Nanobody variants against a conserved domain protein from Mycoavidus

The starting design is a 116-residue nanobody that sits against a mostly helical surface of its target, a conserved domain protein from Mycoavidus.

Target sequence: MPYMISFERIGREQGRKQGLAEGVQRGQSTLLKTLLENKFGLLAEPYQQRLNKANVDTLQQWGKRTLIAQTLDEVF

Starting nanobody: QLQLVESGGGLVQAGGSMRLSCAASGSDSGYVMGWHRQAPGKQRELVAAIGGGVTLYQDSVKGRFTISRDNTKNTVYLQMNSLKVEDTAVYYCARIGSTRTEQDYWGQGTQVTVSS

Numbering is sequential along each chain, with no antibody scheme. In CDR1, V32 rests on target L31 and T34. In CDR2, V54 covers target G27, Q28 and L31, and the T55 backbone hydrogen-bonds to target Q28 and Q60. Binder L46, L56 and Q58 gather around target L67, while framework D59 forms a salt bridge with target K64. In CDR3, I96 lies against target L35 and N38, the G97 backbone and D104 hydrogen-bond to that asparagine, and R100 reaches target E37 and G41.

All the structures and binding effects here are computed, so however plausible they look, none is a measurement. Mutations always refer to the binder, and each design is built on the running best and compared with it.

S98M+R100K is predicted to impair binding severely. S98 only grazes target T34, E37 and N38, while R100 makes a backbone hydrogen bond with target E37. The mutant cannot be placed reliably, so the contacts do not tell us which mutation is responsible.

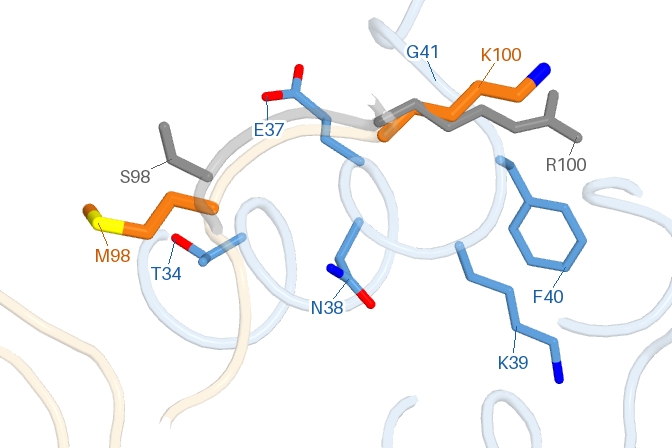
S98M+R100K near target T34, E37, N38 and G41, with old side chains gray, new ones orange and target residues blue. Here and below, any dashes link polar atoms that lie close in one sampled model; the text counts only contacts that most of the models share.

I96Y is inferior by the score, so the start remains the running best. Isoleucine fits against target L35 and N38, where a large aromatic ring may lack room, though there is no dependable model of the mutant complex to confirm this.

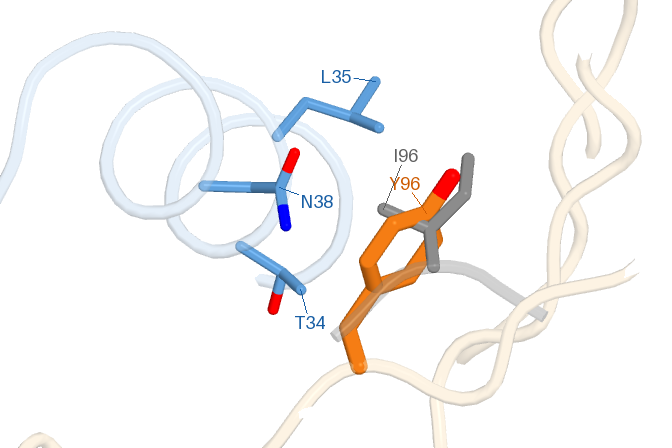
I96Y beside target T34, L35 and N38.

V54S is predicted to stabilize the complex and becomes the running best. Serine keeps valine's contacts with target G27, Q28 and L31 and adds a hydrogen bond to the Q28 backbone. Valine has no hydroxyl to offer, so that bond plausibly supplies the gain in this setting.

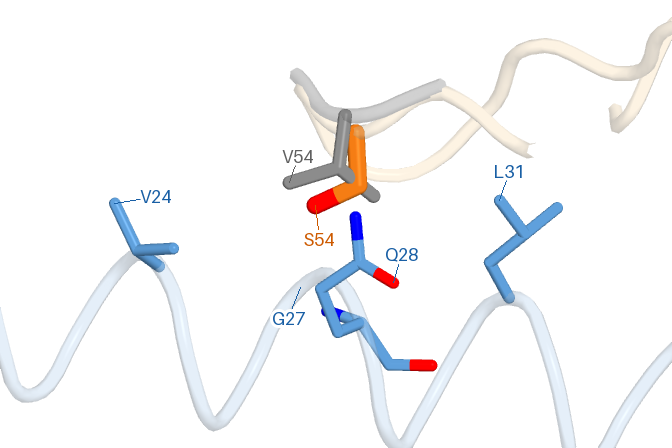
V54S with target V24, G27, Q28 and L31.

G52S+T99S is superior by the score, and both mutations are carried forward. Position 52 still just brushes target G27, and position 99 stays loosely beside target E37 and N38 while leaving L42. Binder S54 gains a hydrogen bond to the target G27 backbone, which suggests a small loop adjustment, but neither mutation can be credited alone.

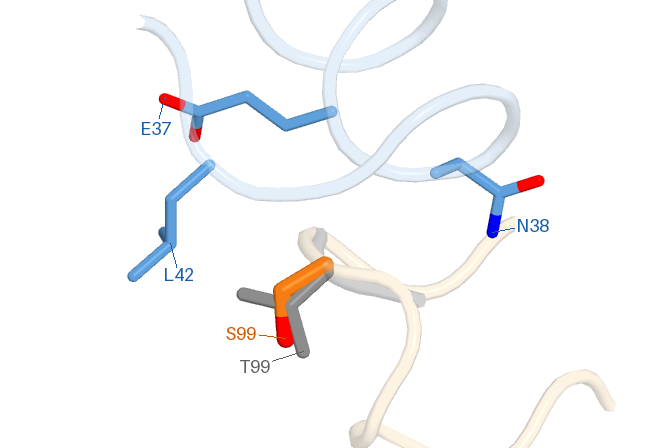
T99S near target E37, N38 and L42.

D28I+G51L is predicted to improve binding, and the pair joins the running best. Binder position 28 has no lasting target contact either way. G51 hardly reaches target L31, whereas leucine settles against both T30 and L31. Binder S54 meanwhile loses target L31 and bonds to the backbone of Q28 instead of G27. The added hydrophobic contact at 51 is the likelier cause, although it is not isolated here.

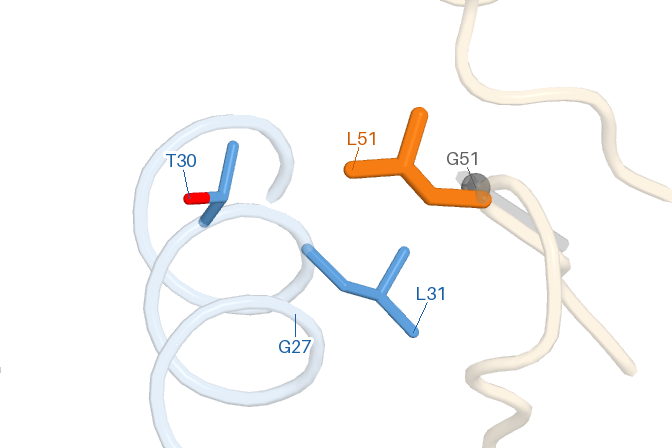
G51L beside target G27, T30 and L31.

S54Q leaves predicted binding about the same and is not kept. The longer glutamine reaches target V24 and still hydrogen-bonds to target Q28. Elsewhere, binder R100 gains a bond to the target K39 backbone and binder Q58 loses target L67, so gains and losses may cancel.

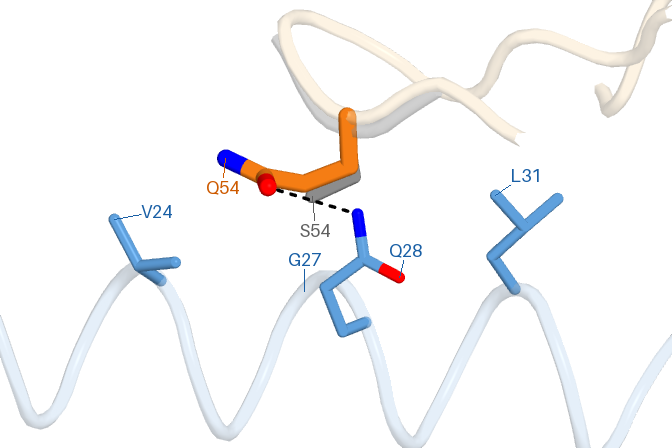
S54Q among target V24, G27, Q28 and L31.

S99N+D104S is level by the score, and the running best stands. N99 sits closer against target E37 than serine does, while S104 preserves the hydrogen bond to target N38. A negative charge at 104 therefore looks dispensable.

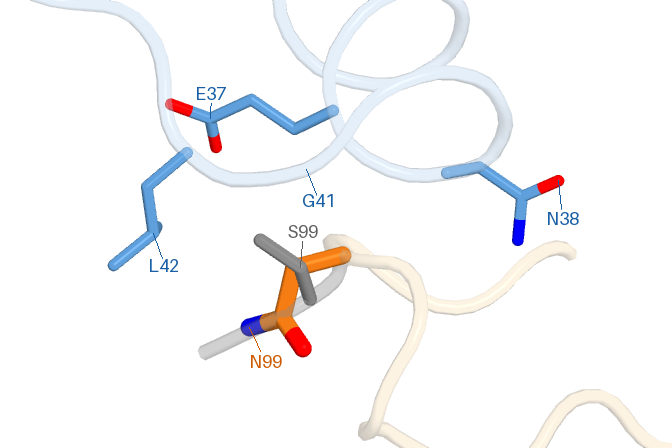
S99N with target E37, N38, G41 and L42.

With S54V+S98A, predicted stability is essentially unchanged, and neither mutation is adopted. Valine trades the hydrogen bond to target Q28 for contact with target V24 and L31, and A98 remains peripheral. Serine's earlier advantage may depend on the surrounding residues, or S98A may offset its loss.

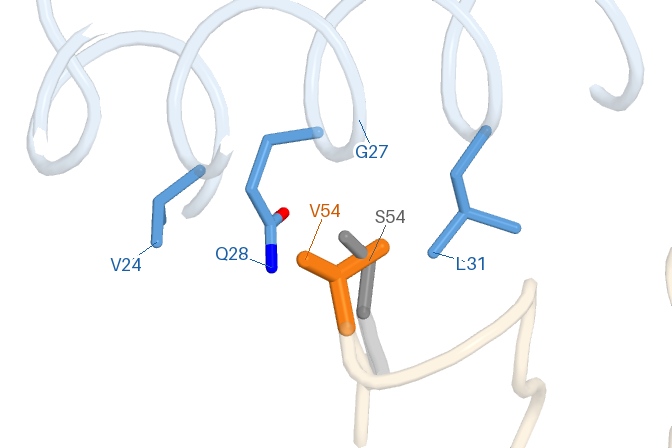
S54V next to target V24, G27, Q28 and L31.

S54G is predicted to destabilize the complex. Glycine loses the hydrogen bond to target Q28 and only skims the helix, and binder Q58 comes off target L67. Serine, glutamine and valine all put a side chain against this patch, whereas glycine offers none and may also loosen CDR2.

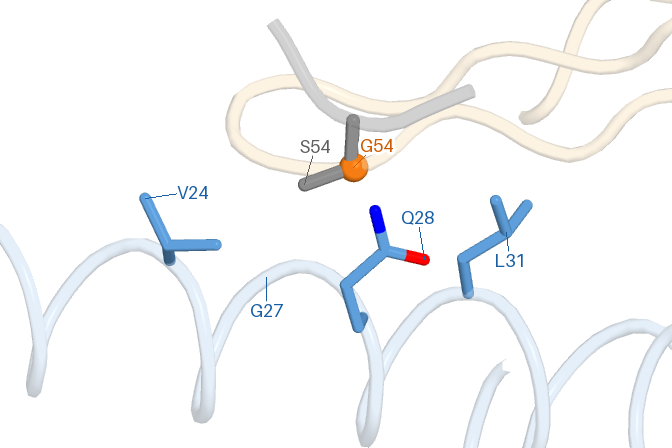
S54G facing target V24, G27, Q28 and L31.

L51F+S99G makes no real difference to the score and is set aside. Phenylalanine keeps leucine's contacts with target T30 and L31 and adds G27, suggesting room for a larger hydrophobe. G99 remains marginal, binder S98 gains contact with target T34, and binder L56 slips off target L67.

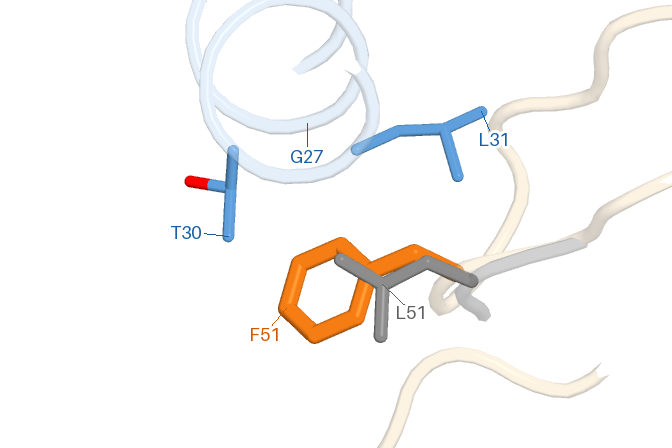
L51F alongside target G27, T30 and L31.

L51S+S54V is predicted to impair binding. S51 still meets target L31 but loses T30, and V54 again exchanges a hydrogen bond for wider contact. Since S54V is tolerated alongside S98A, the small polar residue at 51 is the stronger suspect.

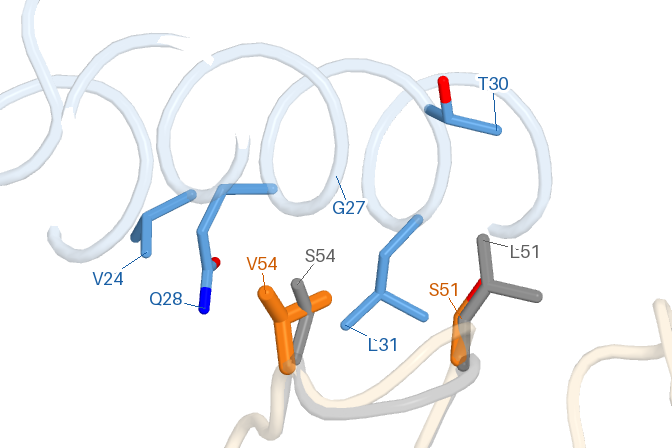
L51S+S54V with target V24, G27, Q28, T30 and L31.

L51I+I96Q is far inferior by the score. It alters two packing sites at once, putting a beta-branched residue over target T30 and L31 and a polar amide next to target L35. Either could be costly, and the mutant's placement is too uncertain to separate them.

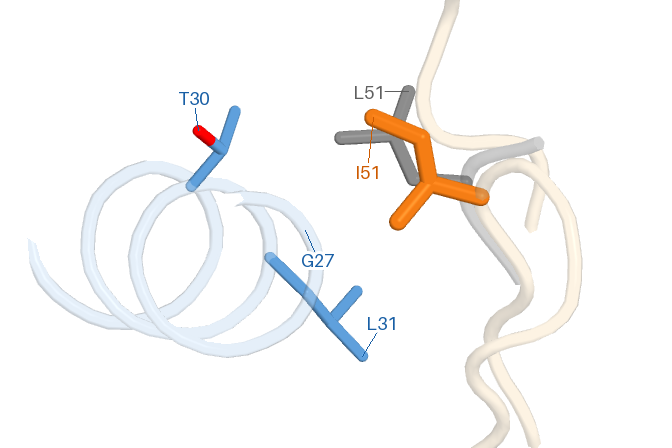
L51I near target G27, T30 and L31.

A49R+I96V is predicted to destabilize the complex greatly, and no trustworthy bound arrangement emerges. A49 lies just within reach of target L31 and L35, a greasy spot that probably suits a long, charged arginine poorly. Valine also shortens the side chain facing target L35 and N38, so both may contribute.

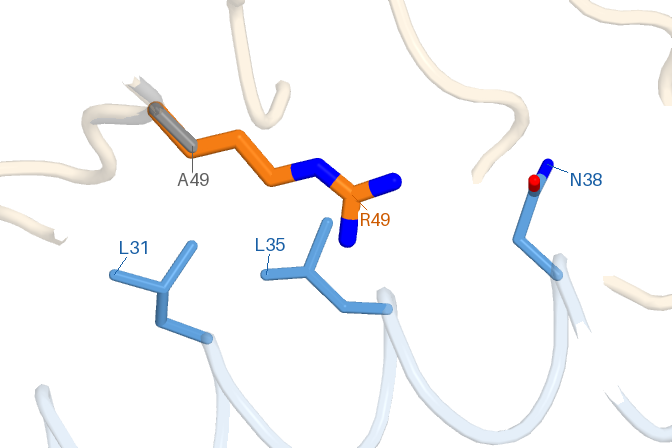
A49R, with the variant laid onto the earlier design's pose, near target L31, L35 and N38.

By the score, R100F+D104L is inferior. In the running best, R100 no longer holds a steady target contact, and neither does F100. Leucine cannot replace the hydrogen bond from D104 to target N38. Binder G97 also loses its bond to N38, although the binder I96 backbone gains one and binder A49 closes on target L35. The disturbed bonding around N38 probably explains the decline.

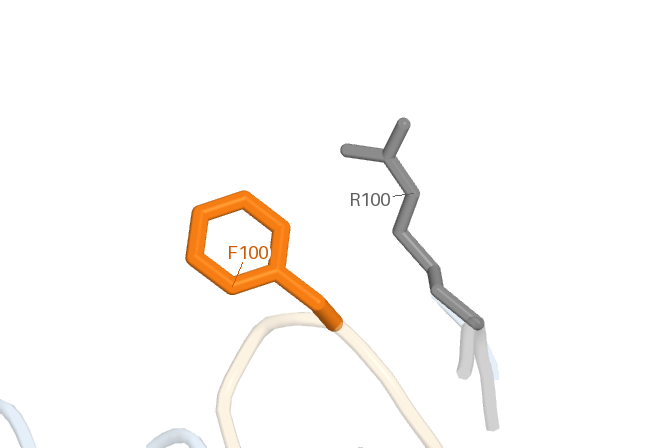
R100F, with the old binder laid onto the new pose and no target residue close enough to draw.

Y57H+G97L is predicted to be neutral for binding and is not retained. Either ring at 57 makes only glancing contact with target K64 and L67. Position 97 bonds to target N38 through its backbone, which leucine can still do, and binder A49 gains contact with target L35.

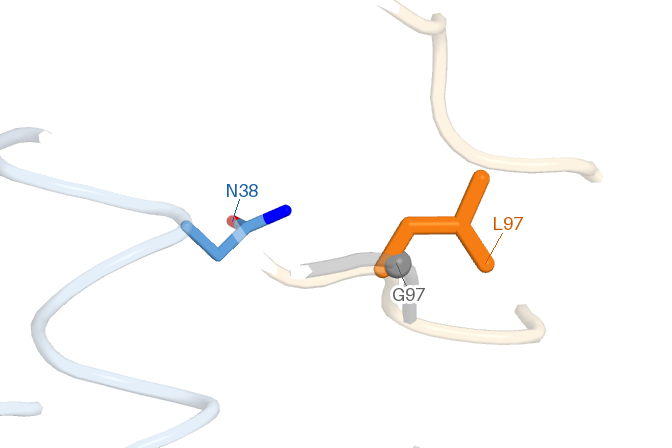
G97L beside target N38.

L56Y+S99R is predicted to impair binding badly. Leucine spans target G63 and L67, but tyrosine keeps only G63, while R99 leans more firmly on target L42. A poorly fitting ring or the new charge could be at fault. The lost L67 contact alone does not explain so large a drop, since L51F+S99G loses it too.

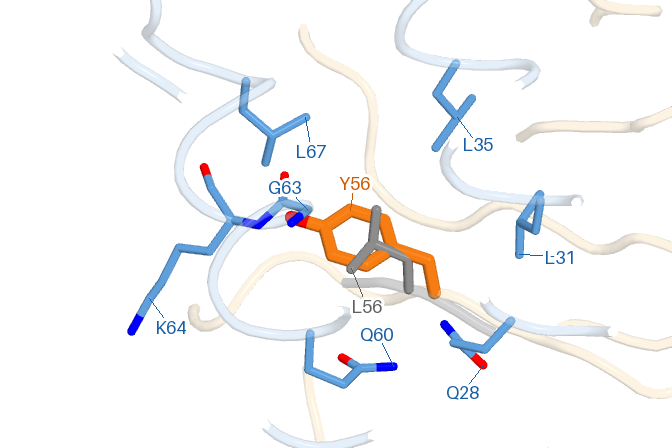
L56Y among target residues including Q60, G63, K64 and L67.

R100Y+D104Y is predicted to destabilize the complex. Y100 picks up contact with target G41, and Y104 lies against target N38 without aspartate's hydrogen bond. As in the design with D104L, losing that bond seems to matter, and extra bulk does not appear to compensate.

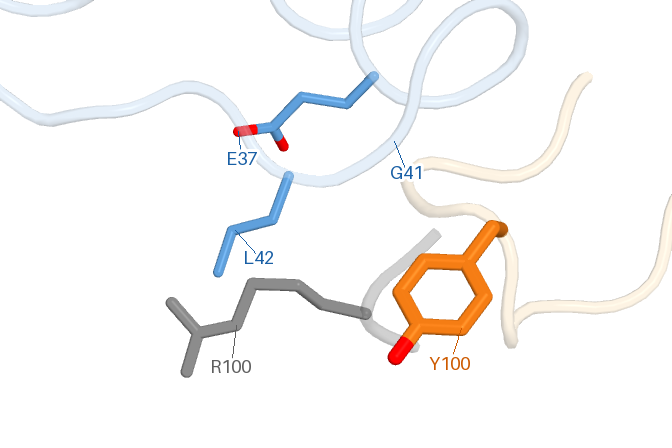
R100Y, with the old binder laid onto the new pose, near target E37, G41 and L42.

D104N ties with the running best by the score and does not replace it. Asparagine removes the charge while keeping both the shape and the hydrogen bond to target N38. This single mutation supports the idea that the bond counts for more than the charge.

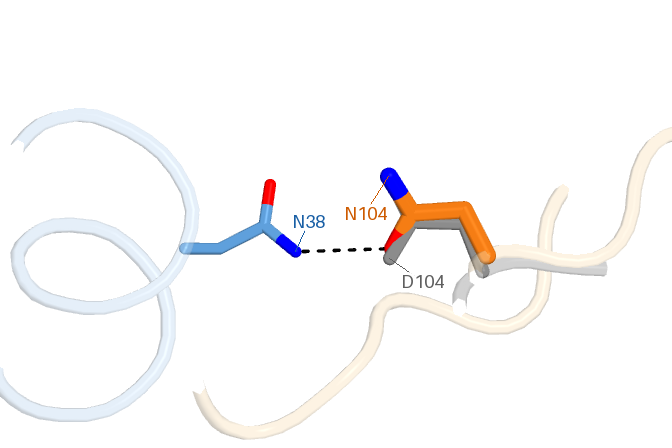
D104N next to target N38.

I50H+L51I comes out inferior by the score. Position 50 scarcely meets target L31 with either residue. I51 holds target L31 but loses T30, and binder Q58 parts from target L67. Isoleucine's branching may deny it leucine's reach, though histidine could also disturb the nanobody itself.

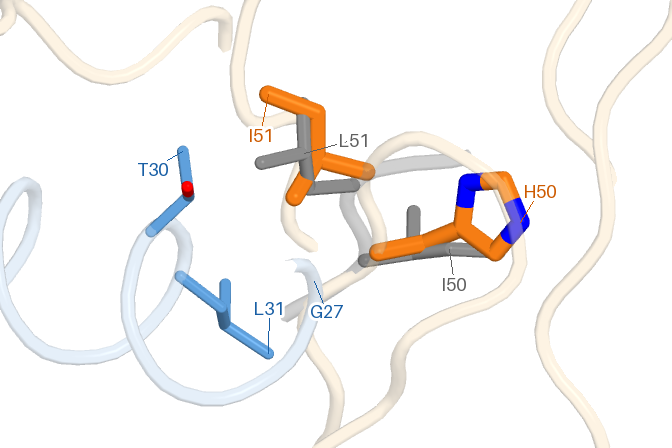
I50H+L51I with target G27, T30 and L31.

The overall best design carries D28I+G51L+G52S+V54S+T99S. It is far superior to the start by the score, and its interface is predicted with moderate confidence.

Final nanobody: QLQLVESGGGLVQAGGSMRLSCAASGSISGYVMGWHRQAPGKQRELVAAILSGSTLYQDSVKGRFTISRDNTKNTVYLQMNSLKVEDTAVYYCARIGSSRTEQDYWGQGTQVTVSS

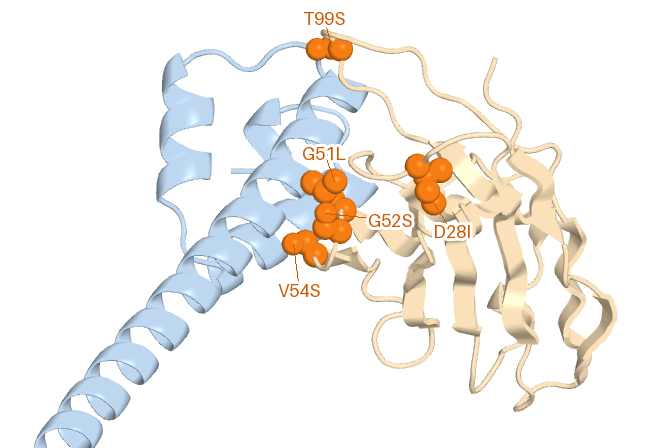
The whole final complex, with the target pale blue, the binder pale orange and side chains that differ from the start as orange spheres.

The predictions favor a binder that covers the target's helical leucines with hydrophobic side chains and hydrogen-bonds to target Q28 and N38. At binder position 51, they favor leucine or phenylalanine, which reach both target T30 and L31. Position 54 wants a side chain, with serine, glutamine and, in one combination, valine performing alike. Position 104 wants a hydrogen-bonding partner for target N38, such as aspartate, asparagine or serine. Binder I96 and L56 are best kept, since every design replacing them fares worse, though only I96Y is tested alone. Binder V32, L46, T55, Q58 and D59 also carry the modelled interface but are never varied.

The predictions argue against glycine at 54 and tyrosine at 96. With the caution that paired mutations require, they also disfavor serine or isoleucine at 51, arginine at 49, tyrosine at 56, and bulky residues at 104 that give up the hydrogen bond to target N38.